# Minibinder variants against Pcc1

The target is the KEOPS complex subunit Pcc1 from Halobacteria.

Target sequence: MTHRTSLVFSYDTPRVAAAVYGAVRVEAGDIEGDRTDAAVERDGDTVRVTVEGADLTALRAGVNTWTTLVGVAESTYETGRRTATQHS

Starting binder sequence: QDKKKYDMEVTFDKDANRPLYEEALKEVEPVLEKLANGEEITDEDKEKLERYEENGIRLSYNFFYPSQ

Predicted structure:
């Protein structure tokens, strides 16, 4: 049985979402070279990661992994943005 | 009685305290089960659905009847 959860990450502008989207794909490694346990999409000012698991435990592990990966990508982007655009 | 299924979406703000999502999921699963069964939810249940918004974690869901 497959469990599915969509993780939606909202940003201030579509430009930020696009930057995070690209960074997430890099942080996840070569997704196109291997099967992934999640699908990553961007829609306007959001980045969506759809995680599937065979059971709730597997789903949570996948959600943890992808939440962490997105967080790393965002921290890298936001650190640069915050340093350069701290008052915007 | 037919039970609806649901897809859940977890929305994280850029400054969300994301490790709390596990606790959030545990708290909302019983509420989502009530909604899937067509049961009314209490004000306490509504609070659980919104409790984590102050931490930047918003939960939303879409209920539907499963295909045959």
């Amino acid at each position: 049985m497959t469990h599915r959860t969509s993780l939606v990450f909202s940003y201030d502008t579509p430009r930020v979402a696009a930057a995070v989207y690209g960074a997430v794909r890099v942080e996840a490694g070569d997704i196109e070279g291997d099967r992934t346990d999640a699908a990553v999409e961007r829609d306007g000012d959001t980045v969506r990661v759809t995680v599937e698991g065979a059971d709730l435990t597997a789903l949570r592990a996948g959600v943890n992994t992808w939440t962490t990966l997105v967080g790393v990508a965002e921290s890298t982007y936001e650190t640069g943005r915050r340093t350069a655009t701290q008052h915007s | 009685q037919d039970k609806k299924k649901y897809d859940m979406e977890v929305t994280f703000d850029k400054d969300a305290n994301r490790p709390l999502y596990e606790e959030a999921l545990k708290e909302v699963e019983p509420v989502l089960e009530k909604l899937a069964n067509g049961e009314e939810i209490t004000d306490e249940d509504k609070e659980k659905l919104e409790r984590y918004e102050e931490n930047g974690i918003r939960l939303s869901y879409n209920f539907f009847y499963p295909s045959q």

All structures here are computed models of the binder with its target, and the binding outcomes are predictions drawn from them, not measurements.

Mutant 1. E9V leaves predicted binding essentially unchanged. On the binder's first strand, Glu9 lies against target Ser6 and Val8 and forms a salt bridge with target Arg48. Valine keeps only the Ser6 contact, while binder Tyr6 gains contacts with target Leu56 and Leu59. The salt bridge appears dispensable, but the change is not kept.

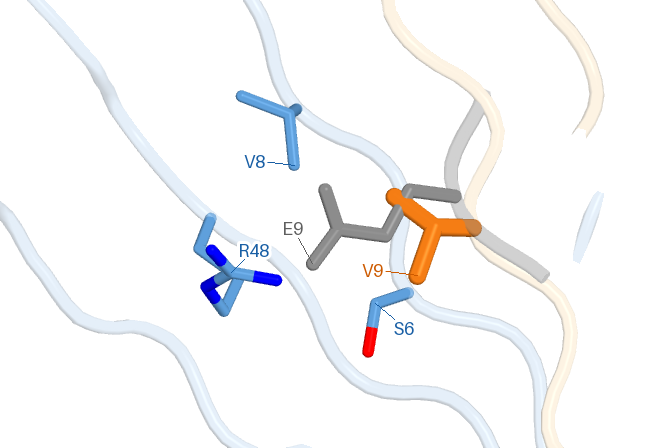
E9V beside target Ser6, Val8 and Arg48, with the old side chain gray, the new one orange and target residues blue. In every panel, a dashed line is a polar contact in that particular model; the description keeps to bonds found in a majority of the models.

Mutant 2. With V10L, predicted binding is improved. Both residues at this strand position make backbone hydrogen bonds to target Ser6 and Val8 and rest against target Leu7. The longer leucine may fill that hydrophobic space better, though the contacts alone do not show why it helps. V10L is carried forward.

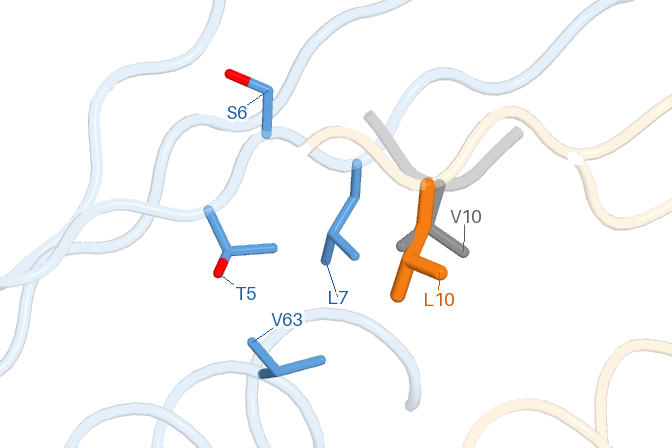
V10L with target Thr5, Ser6, Leu7 and Val63.

Mutant 3. F12D/Y21F sharply reduces predicted binding, and the binder can no longer be placed reliably. In the best design so far, its strand residue Phe12 covers target Leu7 and Phe9, while its helix residue Tyr21 meets target Val63, Asn64 and Thr67 and hydrogen-bonds to Asn64. A charge on a hydrophobic patch and the loss of a hydroxyl could both contribute.

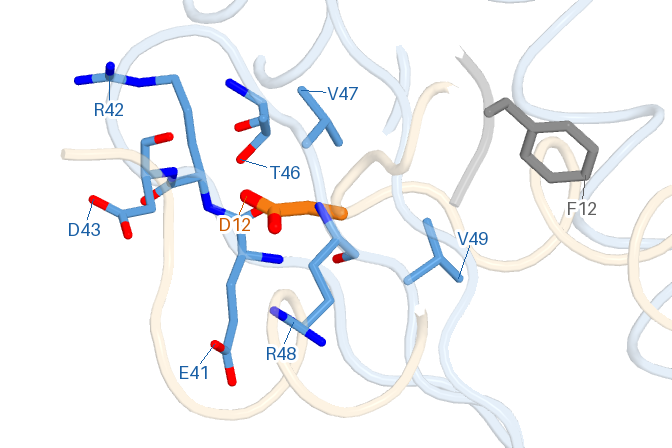
F12D, with the mutant overlaid on the earlier design's pose, shown with target residues including Glu41, Arg42, Asp43 and Arg48.

Mutant 4. For E9A/K14E, predicted binding is reduced. The binder's Ala9 hardly reaches the target. In the binder's loop, Lys14 gives up its salt bridge with target Asp12, and glutamate sets a like charge beside that aspartate. Since position 9 tolerates valine, this repulsion is the likelier cause.

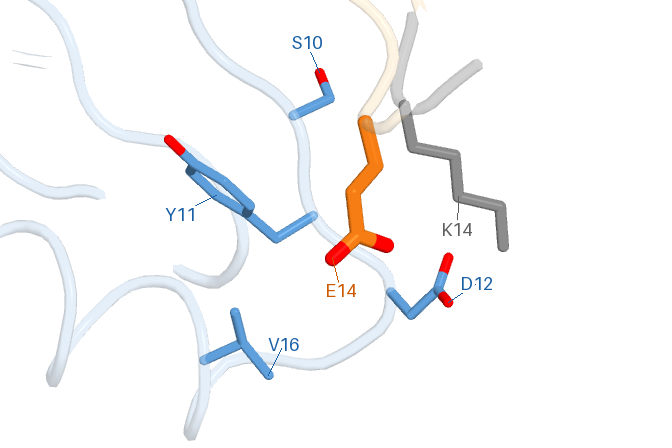
K14E near target Ser10, Tyr11, Asp12 and Val16.

Mutant 5. Y6F/M8L improves predicted binding. Where the binder's Tyr6 only grazes the target, Phe6 nestles against target His3, Leu56 and Leu59 and makes backbone hydrogen bonds to His3 and Arg4. On the same strand, Leu8 retains methionine's backbone pairing with target Arg4 and Ser6 but loses the Thr5 contact. A ring without a hydroxyl plausibly suits the target's two leucines, although neither change is tested alone. Both are kept.

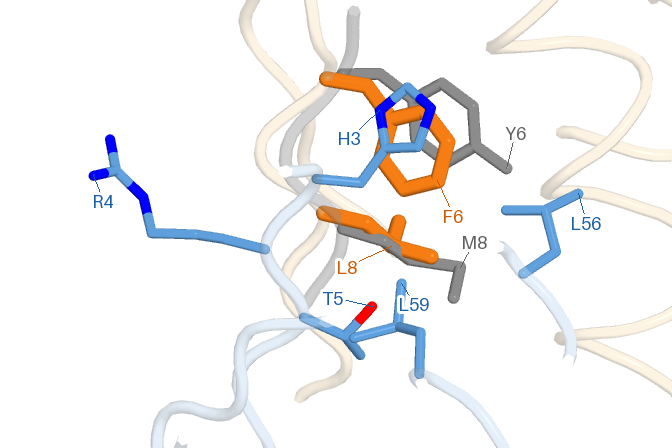
Y6F/M8L with target His3, Arg4, Thr5, Leu56 and Leu59.

Mutant 6. After F6V/F64N, predicted binding is reduced. The binder's Val6 loses the contacts with target His3, Leu56 and Leu59, along with the backbone hydrogen bonds. On the binder's second strand, Phe64 leans on target Arg4, which asparagine scarcely reaches. Either missing ring could account for the drop.

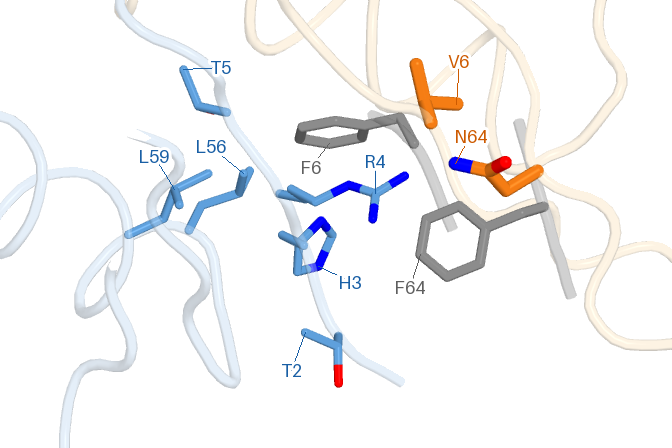
F6V/F64N with target His3, Arg4, Leu56 and Leu59.

Mutant 7. L8F/E29R greatly reduces predicted binding and yields no dependable model of the complex. Before the change, binder Leu8 pairs with the target strand, and Glu29 in the binder's first helix hydrogen-bonds to target Thr5 and forms a salt bridge with target Arg60. Arginine may repel Arg60, and phenylalanine may crowd the paired strands.

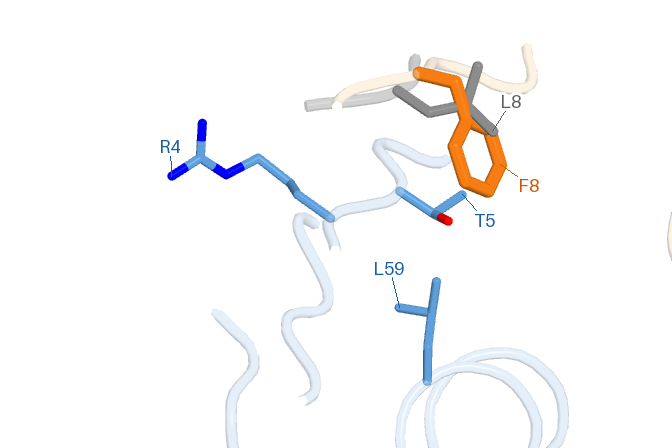
L8F beside target Arg4, Thr5 and Leu59.

Mutant 8. E9T/E33I gives improved predicted binding. The binder's Thr9 touches target Ser6 but gives up Val8 and the Arg48 salt bridge. In the binder's helix, Ile33 contacts target His3, whereas Glu33 lies against target Leu56. Threonine's preference for strands may help, as may removing a charge from beside a leucine. Both changes join the best design so far.

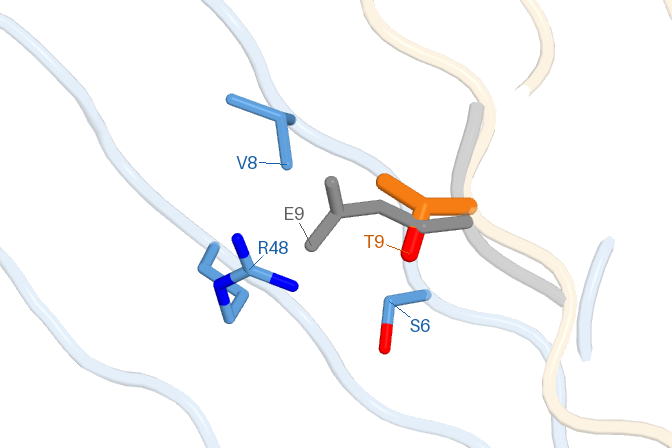
E9T with target Ser6, Val8 and Arg48.

Mutant 9. With F6L/Y21T, predicted binding is strongly reduced. The binder's Leu6 still meets target His3 but loses Leu56 and Leu59. Its Thr21 only brushes target Val63, without tyrosine's contact with Thr67 or hydrogen bond to Asn64. Both smaller side chains seem to leave part of the target helix uncovered.

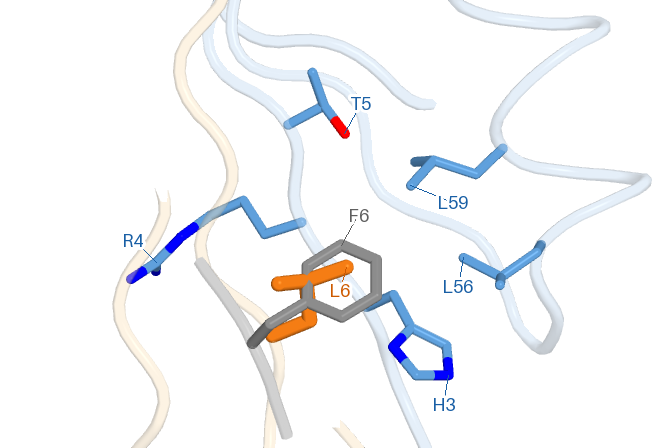
F6L among target His3, Arg4, Thr5, Leu56 and Leu59.

Mutant 10. E29V reduces predicted binding. This binder helix position trades its salt bridge with target Arg60 for contacts with target Leu56 and Leu59, while binder Phe6 loses Leu56. Binder Glu22 now pairs with Arg60, but neither that nor the new hydrophobic contacts appear to compensate.

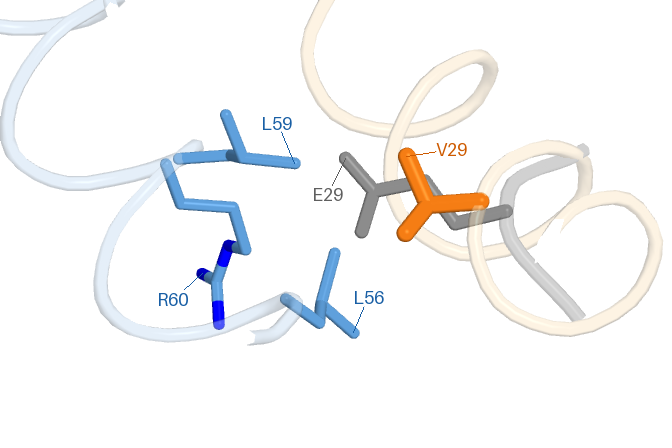
E29V beside target Leu56, Leu59 and Arg60.

Mutant 11. L25E leaves predicted binding much reduced. Leu25, in the binder's helix, sits against target Val63, whereas glutamate makes only glancing contact with target Arg60, Val63 and Asn64. A carboxylate is probably costly to place against this nonpolar spot.

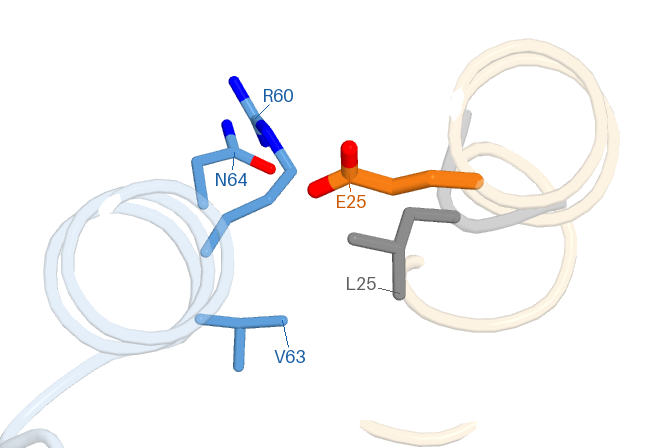
L25E, with the old binder overlaid on the new pose, near target Arg60, Val63 and Asn64.

Mutant 12. For K14N, predicted binding is sharply reduced. The binder's Lys14 lies along target Ser10 and Tyr11 and forms a salt bridge with Asp12. Asparagine offers only a hydrogen bond to Asp12. This single change suggests that the loop needs lysine's charge, its reach, or both.

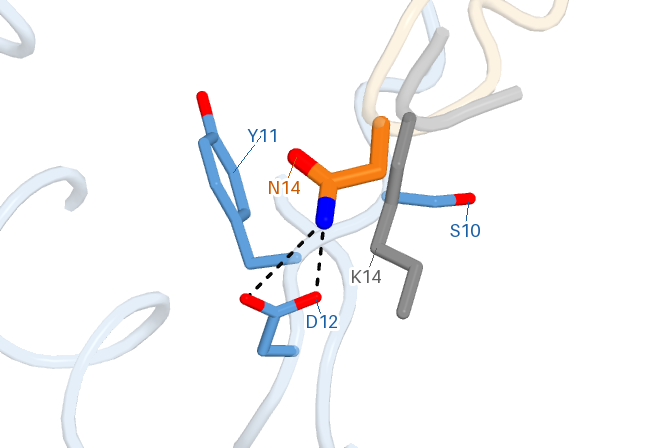
K14N with target Ser10, Tyr11 and Asp12.

Mutant 13. F12L/L25E reduces predicted binding by a wide margin. The binder's Leu12 stays paired with the target strand and touches target Phe9, but loses Leu7. Binder Glu25 does contact target Val63 here, while binder Tyr21 no longer does. Because L25E alone causes a large drop, the cost of F12L is uncertain.

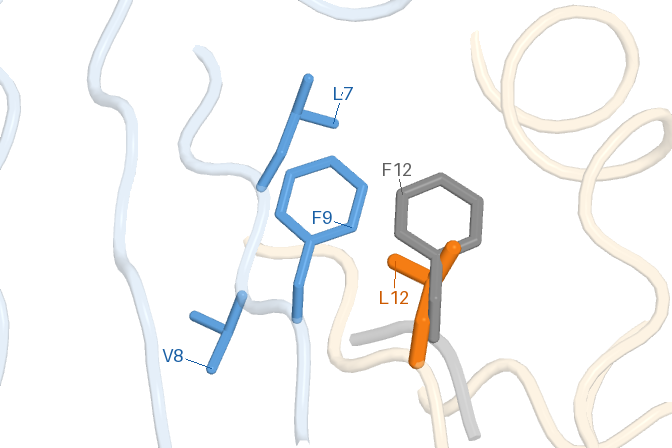
F12L beside target Leu7, Val8 and Phe9.

Mutant 14. Under F6T/I33R, predicted binding is greatly reduced. The binder's Thr6 hydrogen-bonds to target His3 and keeps the backbone pairing with Arg4, but leaves Leu56 and Leu59. Binder position 33 moves from target His3 to Leu56, bringing a charge to a hydrophobic side chain. Both changes probably make this end of the interface too polar.

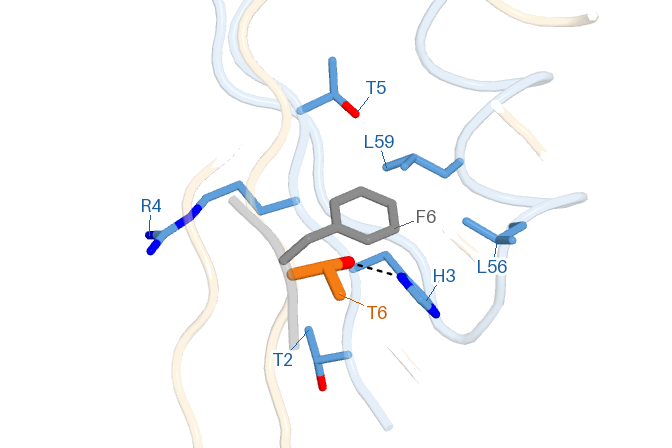
F6T with target His3, Arg4, Leu56 and Leu59.

Mutant 15. F6Y/R18K results in reduced predicted binding. The binder's Tyr6 retains most of phenylalanine's contacts but misses target Leu59. In the binder's helix, Lys18 touches target Phe9 as arginine does, yet lacks the salt bridge with target Glu74, perhaps because it is shorter. Either loss may matter.

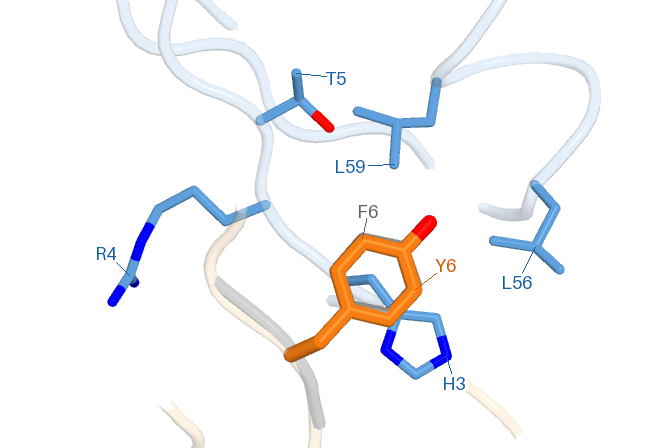
F6Y among target His3, Arg4, Thr5, Leu56 and Leu59.

Mutant 16. F12V/F64N strongly reduces predicted binding, and the binder's position becomes uncertain. The changes remove one binder ring from target Leu7 and Phe9 and another from target Arg4. Valine may be too short to span the hydrophobic pair, but its effect cannot be separated from that of F64N.

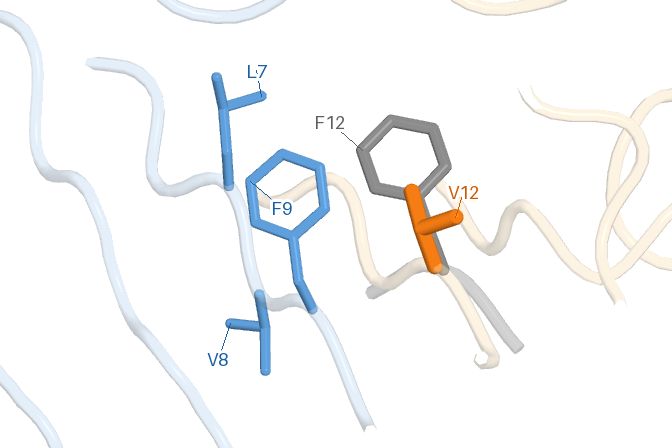
F12V beside target Leu7, Val8 and Phe9.

The best design overall is mutant 8, which carries Y6F/M8L/E9T/V10L/E33I. Its predicted binding is greatly improved over the start, and its interface is modeled with confidence.

Final binder sequence: QDKKKFDLTLTFDKDANRPLYEEALKEVEPVLIKLANGEEITDEDKEKLERYEENGIRLSYNFFYPSQ

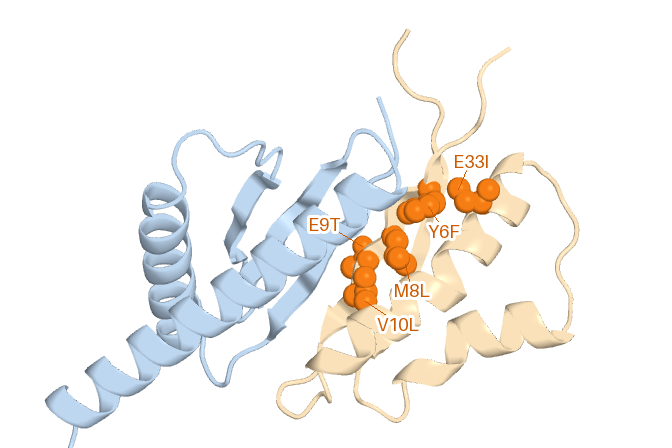
The whole final complex, with the target pale blue, the binder pale orange and side chains that differ from the start as orange spheres.

The predictions favor a binder strand whose backbone pairs with target Arg4, Ser6 and Val8, with hydrophobic side chains along it. In the binder, these are Phe6 against target His3, Leu56 and Leu59, Leu10 against target Leu7, and Phe12 across target Leu7 and Phe9. Binder position 9 needs no acid and accepts valine or threonine.

From the binder's helix, the models favor Tyr21 and Leu25 over target Val63, with Ile33 beside target His3. Salt bridges surround this core, linking binder Lys14, Arg18 and Glu29 to target Asp12, Glu74 and Arg60, respectively. The evidence is clearest for binder Leu10, Lys14, Leu25 and Glu29, each isolated by a single change. Support for the others, and for binder Leu8 and Phe64, comes from paired changes.

The predictions argue against shrinking the binder's interface aromatics, placing charges on the target's hydrophobic patches, and neutralizing or reversing the charges that face target Asp12 and Arg60.